Researcher: A lysine flanked by hydrophobic side chains marks this site on the target, an HTH tetR-type domain-containing protein. The binder is a 92-residue minibinder.

Target sequence: MDPIDKQEAILDAGYHLFGMKGFYETKMSEIAEEAGIAKGTIYLYFKNKEALFTAVTRRDCERFLQSARAILKDSSMNMQDKLIVFARNHLTYYYERRQHTKLFFMTPNNDPELIEYMKRFLQEYMYIVQEMLAEGGLPEPELYAVSYIGILDRHKMDIMVKPNFGAEELENRVKFASNLFINGCGKELASSYFI

Starting binder: SLKEKFEEAYEKGPSIRLDVPELGIEIIVAFLGDYLYIRIKEGEEIDYAPTKFENRENAKNYFELLEELFKLASIDGVFMAKGFLEAAKAAE

Modelled complex:
Amino acid sequence: MDPIDKQEAILDAGYHLFGMKGFYETKMSEIAEEAGIAKGTIYLYFKNKEALFTAVTRRDCERFLQSARAILKDSSMNMQDKLIVFARNHLTYYYERRQHTKLFFMTPNNDPELIEYMKRFLQEYMYIVQEMLAEGGLPEPELYAVSYIGILDRHKMDIMVKPNFGAEELENRVKFASNLFINGCGKELASSYFI
Amino acid sequence: SLKEKFEEAYEKGPSIRLDVPELGIEIIVAFLGDYLYIRIKEGEEIDYAPTKFENRENAKNYFELLEELFKLASIDGVFMAKGFLEAAKAAE
């Protein structure tokens, strides 16, 4: 097996087990077994469980961030289209992870690099939304961005906690949230210069 | 007591709060020194999770991250706070 394939298998196993059982209940030997590698081999790739958890988290966050960047950079979409696709991307990310809630439990270790990465991740993610809104000519895109993320995160709460939340309801929530926000922006765009 | 230590931090330092009625959860995080003092109420049950960091700057960075998540009313902030409680219980 290619070393890159082994690394990805370990990260995938870590994603699954950390997501289901949490950091403290998961053993490196369990991750090695699920990844299909020998117990000792896992330590050639990740020094300890903390390093593996950090790597899983960074990979997941970076994939999510890259998908948002791709939406922003798609010149075939106007602002409204980008906002709808962004809402679907945002809510689908959490919908797919609703069975892995313990992945979001961060170890309270003293890892300054992970915390610094997480702070930059949130800043860049918010910046991407601000840029979509600025392209549409909205004044004060920072206020609109915070508002849009706030609306989406309220629906994210329901996705993560409500029983029997399905794909049809996900799409209904995407349409509701994005349509509410876009219609509000349309009126503000027409008249907000003078407030 | 853990309660008394939390109350001291709540009075003396900055704090943040998130209420999540859908989960029956109430979270307060207080920052003092090189600690975060977390109070989680779930229904009638109240837990305290004092968490010591290597230094004040590390504690401040975690507090600021939680503050950002709480501003967004993000469930990620709930999960992170519960992670600190699980860590405190595992250390016993």

How do they meet?

Modeller: All the structures and binding effects here are computed, and none is measured. That lysine, target Lys156, meets Ser74, Ile75 and Asp76 of the binder's third helix. The binder's second helix lies along target Ile115, Met118, Lys119 and Leu122, while its first strand and the following loop reach target Arg154, Met157 and Val161.

Researcher: With the start as our working design, what does P14E do? That binder loop proline has no stable contact with the target.

Modeller: The variant ranks far lower, with no reliable bound arrangement. Contacts don't explain this, though the proline may support the binder's fold.

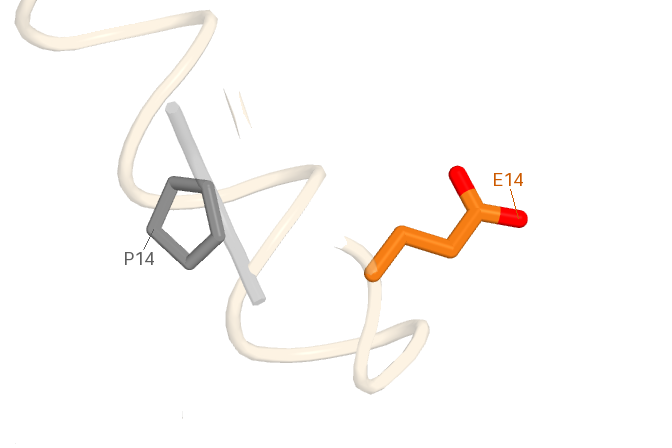
P14E is overlaid on the working design's pose, with the old side chain gray and the new one orange; target residues, blue elsewhere, are too distant to appear. Each close-up shows one of several predicted models, with close polar atoms joined by dashes; a bond that most other predictions lack is treated as absent in the text.

Researcher: And F79T? Binder Phe79, in helix 3, rests against target Thr101, Phe105 and Met160.

Modeller: Predicted affinity is about unchanged. Threonine touches target Lys102, Phe105 and Met106, which may compensate for the missing ring. The working design keeps Phe79.

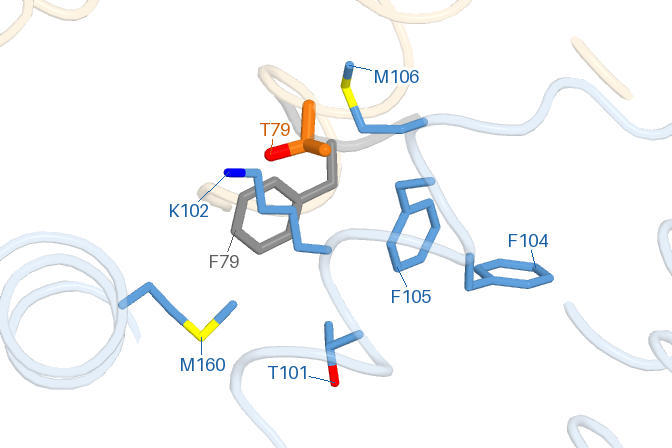
F79T is shown with target Thr101, Lys102, Phe105, Met106 and Met160.

Researcher: K82I replaces a helix 3 lysine that has no lasting partner on the target.

Modeller: It scores below the working design and cannot be placed with confidence. No lost contact accounts for that; perhaps isoleucine suits this helical position less well.

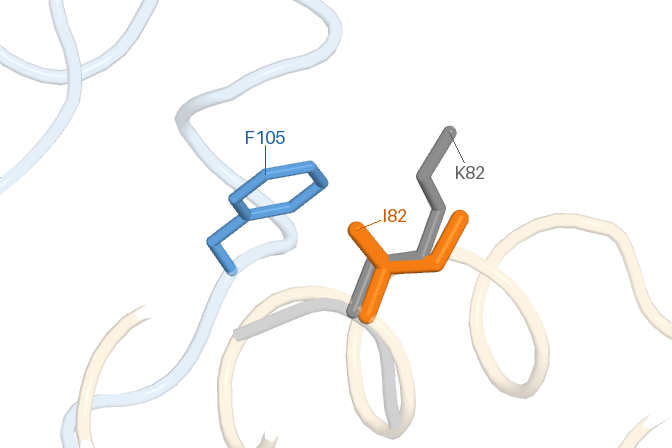
K82I is overlaid on the working design's pose near target Phe105.

Researcher: What about L65P, D76A and F84I together? Binder Leu65, in helix 2, touches target Met118. In helix 3, Asp76 bonds to target Tyr94 and Lys156, and Phe84 meets target Pro108.

Modeller: They come out far behind in the prediction, without a convincing complex. Proline can break a helix and alanine cannot form a salt bridge, but their effects aren't separated here.

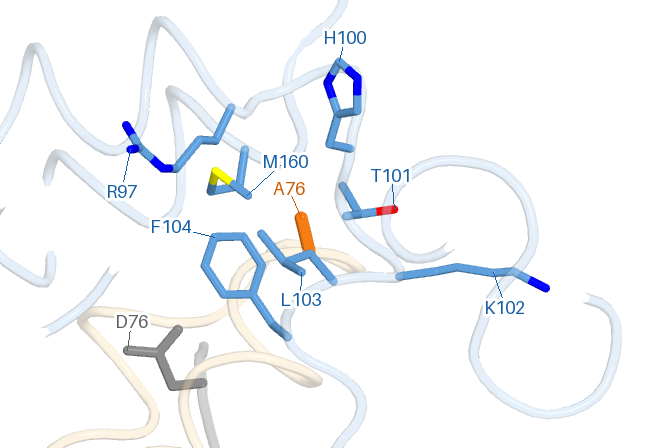
D76A is overlaid on the working design's pose, with target residues including Thr101, Phe104 and Met160.

Researcher: F53Y adds a hydroxyl to a binder loop residue that only grazes target Asn110.

Modeller: It ranks about level, so Phe53 stays. Tyrosine also just brushes Asn110, suggesting that the hydroxyl finds little to do.

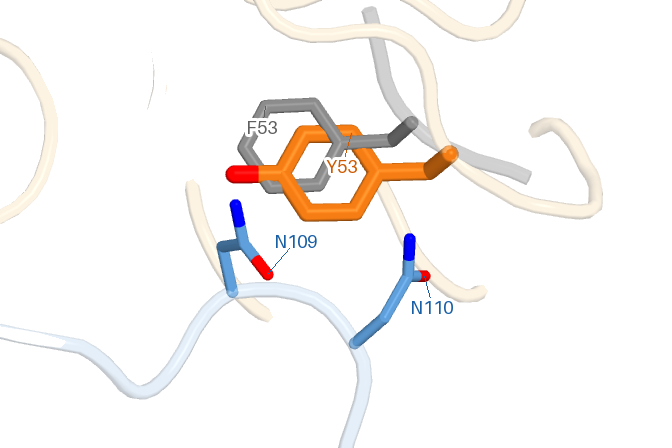
F53Y appears beside target Asn109 and Asn110.

Researcher: How does N61L fare? Binder Asn61, in helix 2, hydrogen-bonds to target Lys119.

Modeller: It is predicted to improve binding and joins the working design. Leucine lies against target Pro112, Ile115, Glu116 and Lys119. Even charged side chains have nonpolar stems, and covering this patch probably outweighs the lost hydrogen bond.

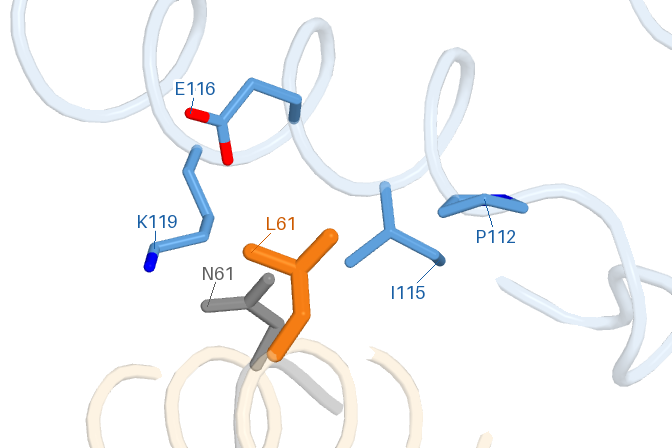
N61L is shown with target Pro112, Ile115, Glu116 and Lys119.

Researcher: And F84M? Binder Phe84 now leans on target Asn109.

Modeller: The variant scores about the same and isn't carried forward. Methionine scarcely reaches Asn109, so that contact seems to matter little.

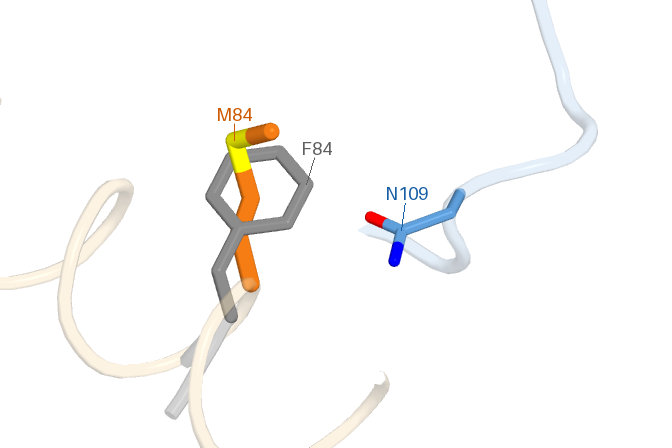
F84M appears beside target Asn109.

Researcher: Consider L65D, F79Y and G83A. Binder Leu65 sits against target Ile115, Met118 and Lys119. Binder Phe79 touches target Thr101 and Met160, and Gly83, a turn along, skims target Met106.

Modeller: Predicted affinity decreases sharply, and no dependable pose emerges. Burying aspartate in a nonpolar patch could be costly, as could crowding helix 3, but neither cause is isolated.

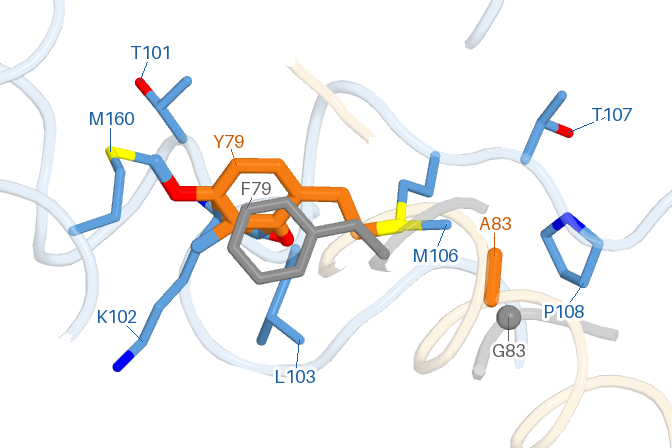
F79Y and G83A are shown with target residues including Thr101, Met106 and Met160.

Researcher: What of F53T, N58F and F79V? The binder's loop Phe53 contacts target Asn109, its helix 2 Asn58 contacts target Pro112, and its Phe79 still meets target Thr101 and Met160.

Modeller: This variant ranks far lower, and its placement is uncertain. Lost aromatic packing or added bulk at position 58 might be responsible.

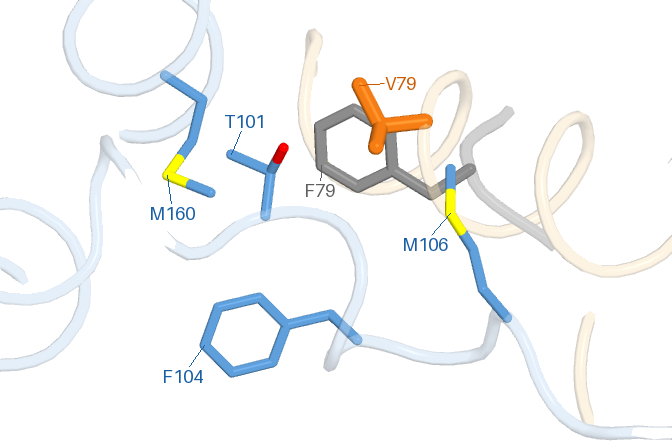
F79V is overlaid on the working design's pose beside target Thr101, Phe104, Met106 and Met160.

Researcher: And F79I alone, at that same contact with target Thr101 and Met160?

Modeller: It is predicted to impair binding severely, leaving no credible pose. Hydrophobicity alone is apparently not enough here.

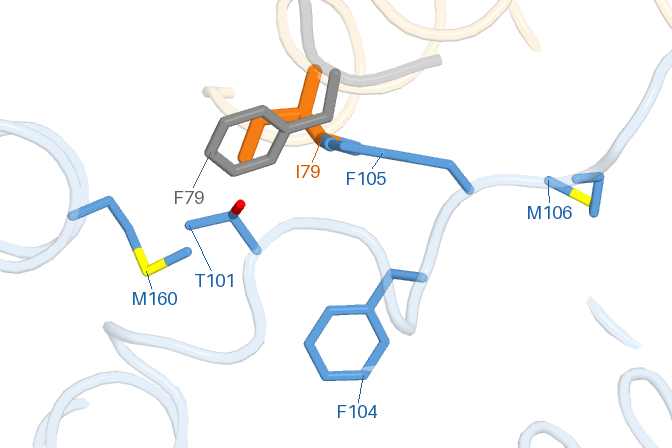
F79I is shown with target Thr101, Phe104, Phe105, Met106 and Met160.

Researcher: F79L replaces the same ring with a side chain that branches farther out.

Modeller: It scores far below the working design too, again with no reliable placement. Shape may matter, but threonine was tolerated in the starting binder, so a ring isn't always required. The contacts leave that difference unexplained.

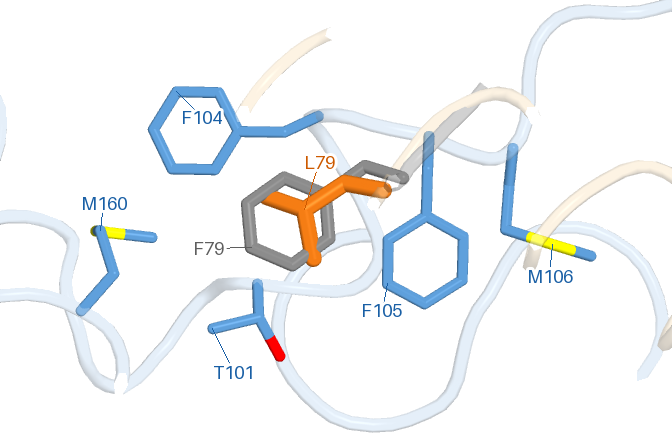
F79L appears among target Thr101, Phe104, Phe105, Met106 and Met160.

Researcher: D76K reverses a charge. Binder Asp76 currently touches target Phe105 and forms a salt bridge with target Lys156.

Modeller: Predicted affinity decreases. The lysine hydrogen-bonds to target Tyr94 and rests against it and Phe104, but the salt bridge is gone. Target Lys156 probably prefers an acidic neighbor.

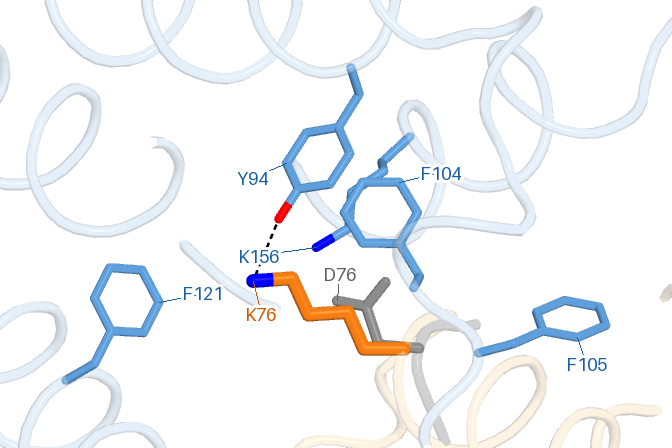
D76K is shown with target Tyr94, Phe104, Phe105, Phe121 and Lys156.

Researcher: What does S74T do? Binder Ser74, at the start of helix 3, lightly touches target Asp153 and Lys156.

Modeller: It comes out far ahead in the prediction and enters the working design. Threonine hydrogen-bonds to target Asp153 through both backbone and side chain, and nestles against target Met157. Its added methyl plausibly supplies packing while orienting the hydroxyl.

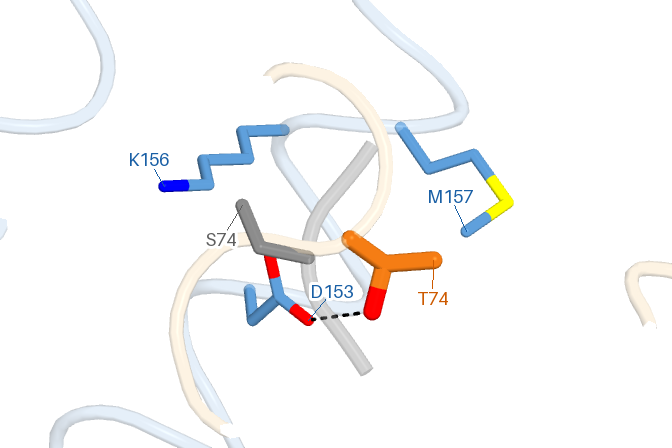
S74T appears with target Asp153, Lys156 and Met157.

Researcher: Take L61E, L72R and E86F. Binder Leu61 covers the patch around target Ile115 and Glu116, and Leu72, also in helix 2, touches target Met126. In helix 3, Glu86 meets target Tyr24 and pairs with target Lys102.

Modeller: Together they rank far lower, with no trustworthy complex. Glutamate might repel target Glu116, and phenylalanine cannot keep the salt bridge, but the blame can't be divided.

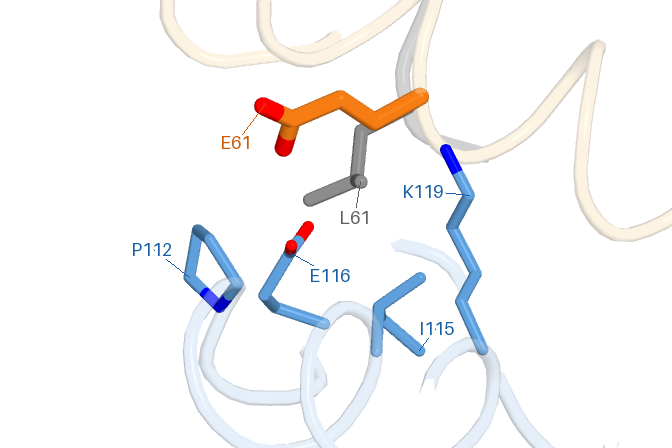
L61E is overlaid on the working design's pose near target Pro112, Ile115, Glu116 and Lys119.

Researcher: And Y62N? Binder Tyr62, in helix 2, contacts target Pro108 and Ile115 and hydrogen-bonds to the backbone of target Asn110.

Modeller: The two come out roughly even in the prediction, and Tyr62 stays. Asparagine retains only the Ile115 contact, so the ring's hold on that target loop appears dispensable.

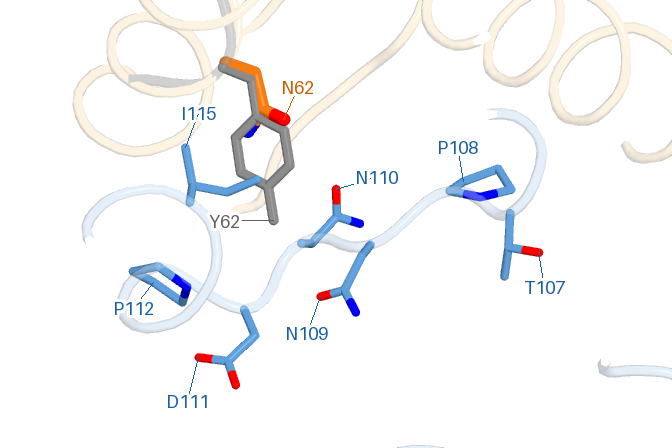
Y62N is shown with target Thr107 through Pro112 and Ile115.

Researcher: What about L72Y, A73F and D76E? Binder Leu72 touches target Met126, the loop's Ala73 grazes target Asp153 and Lys156, and Asp76 bonds to target Tyr94 and Lys156.

Modeller: The variant scores above the working design and replaces it. Tyr72 spans target Met126, Val146 and Ile149, while Phe73 reaches target Leu122 and Tyr125. Glu76 keeps the hydrogen bond and salt bridge and touches target Phe105, although it approaches the like charge of target Asp153. Broader hydrophobic coverage may explain the gain, but no single substitution can be credited.

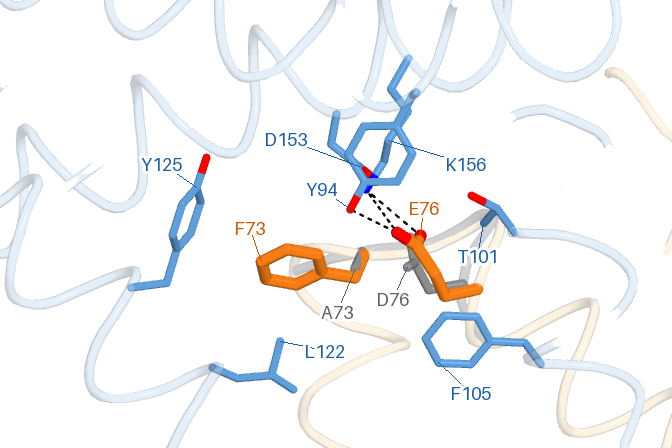
D76E and A73F appear with target residues including Tyr94, Leu122, Tyr125, Asp153 and Lys156.

Researcher: And L69F, Y72R and E76I? Binder Leu69, in helix 2, lies against target Phe105 and Leu122, while Tyr72 and Glu76 have the contacts you just described.

Modeller: The combination is predicted to impair binding. Phe69 meets target Met118 and Leu122. Arg72 keeps target Met126 and Ile149, loses Val146, and bonds through its backbone to Lys156. Ile76 touches target Tyr94 and Phe105 without the polar bonds. Losing the acid may contribute, as with D76K, though the other substitutions could too.

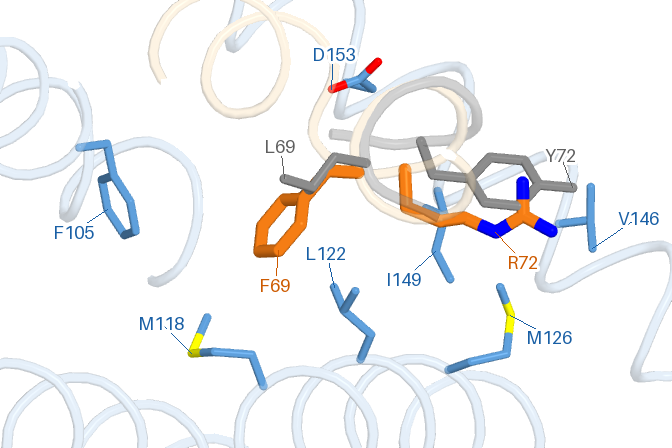
Y72R and L69F are shown with target residues including Met118, Leu122, Met126, Val146 and Ile149.

Researcher: Which design ranks highest overall?

Modeller: The one carrying N61L, L72Y, A73F, S74T and D76E. It ranks far higher than the start, and its interface is predicted with confidence.

Final binder: SLKEKFEEAYEKGPSIRLDVPELGIEIIVAFLGDYLYIRIKEGEEIDYAPTKFENRENAKLYFELLEELFKYFTIEGVFMAKGFLEAAKAAE

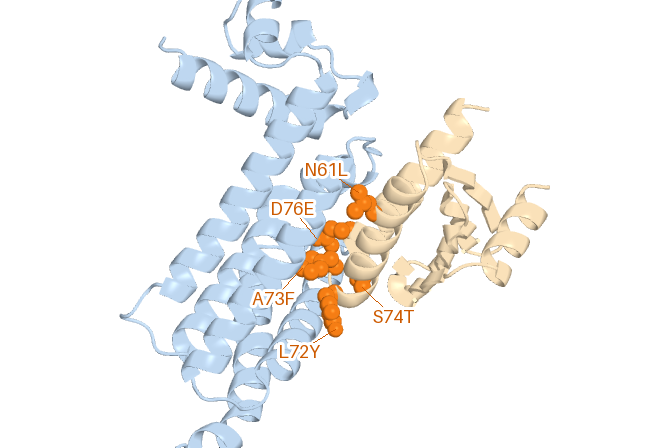
The whole final complex shows the target in pale blue and the binder in pale orange, with side chains that differ from the start as orange spheres.

Researcher: So what does this target want from a binder?

Modeller: The predictions most clearly favor threonine at binder position 74, bonding to target Asp153, and leucine at 61, covering the patch by target Pro112. They also favor an acid at 76, facing target Tyr94 and Lys156. Aromatics at 72 and 73 suit the hydrophobic surface around target Tyr125 and Met126, though they are supported only in combination with Glu76. Binder Leu65, Leu69 and Phe79 supply further nonpolar packing, while positions 53, 62 and 84 tolerate the single substitutions tried.

The predictions argue against lysine at binder position 76, leucine or isoleucine at 79 and, less certainly, proline or aspartate at 65. They also disfavor P14E and K82I, so a residue without steady target contacts isn't necessarily free to change.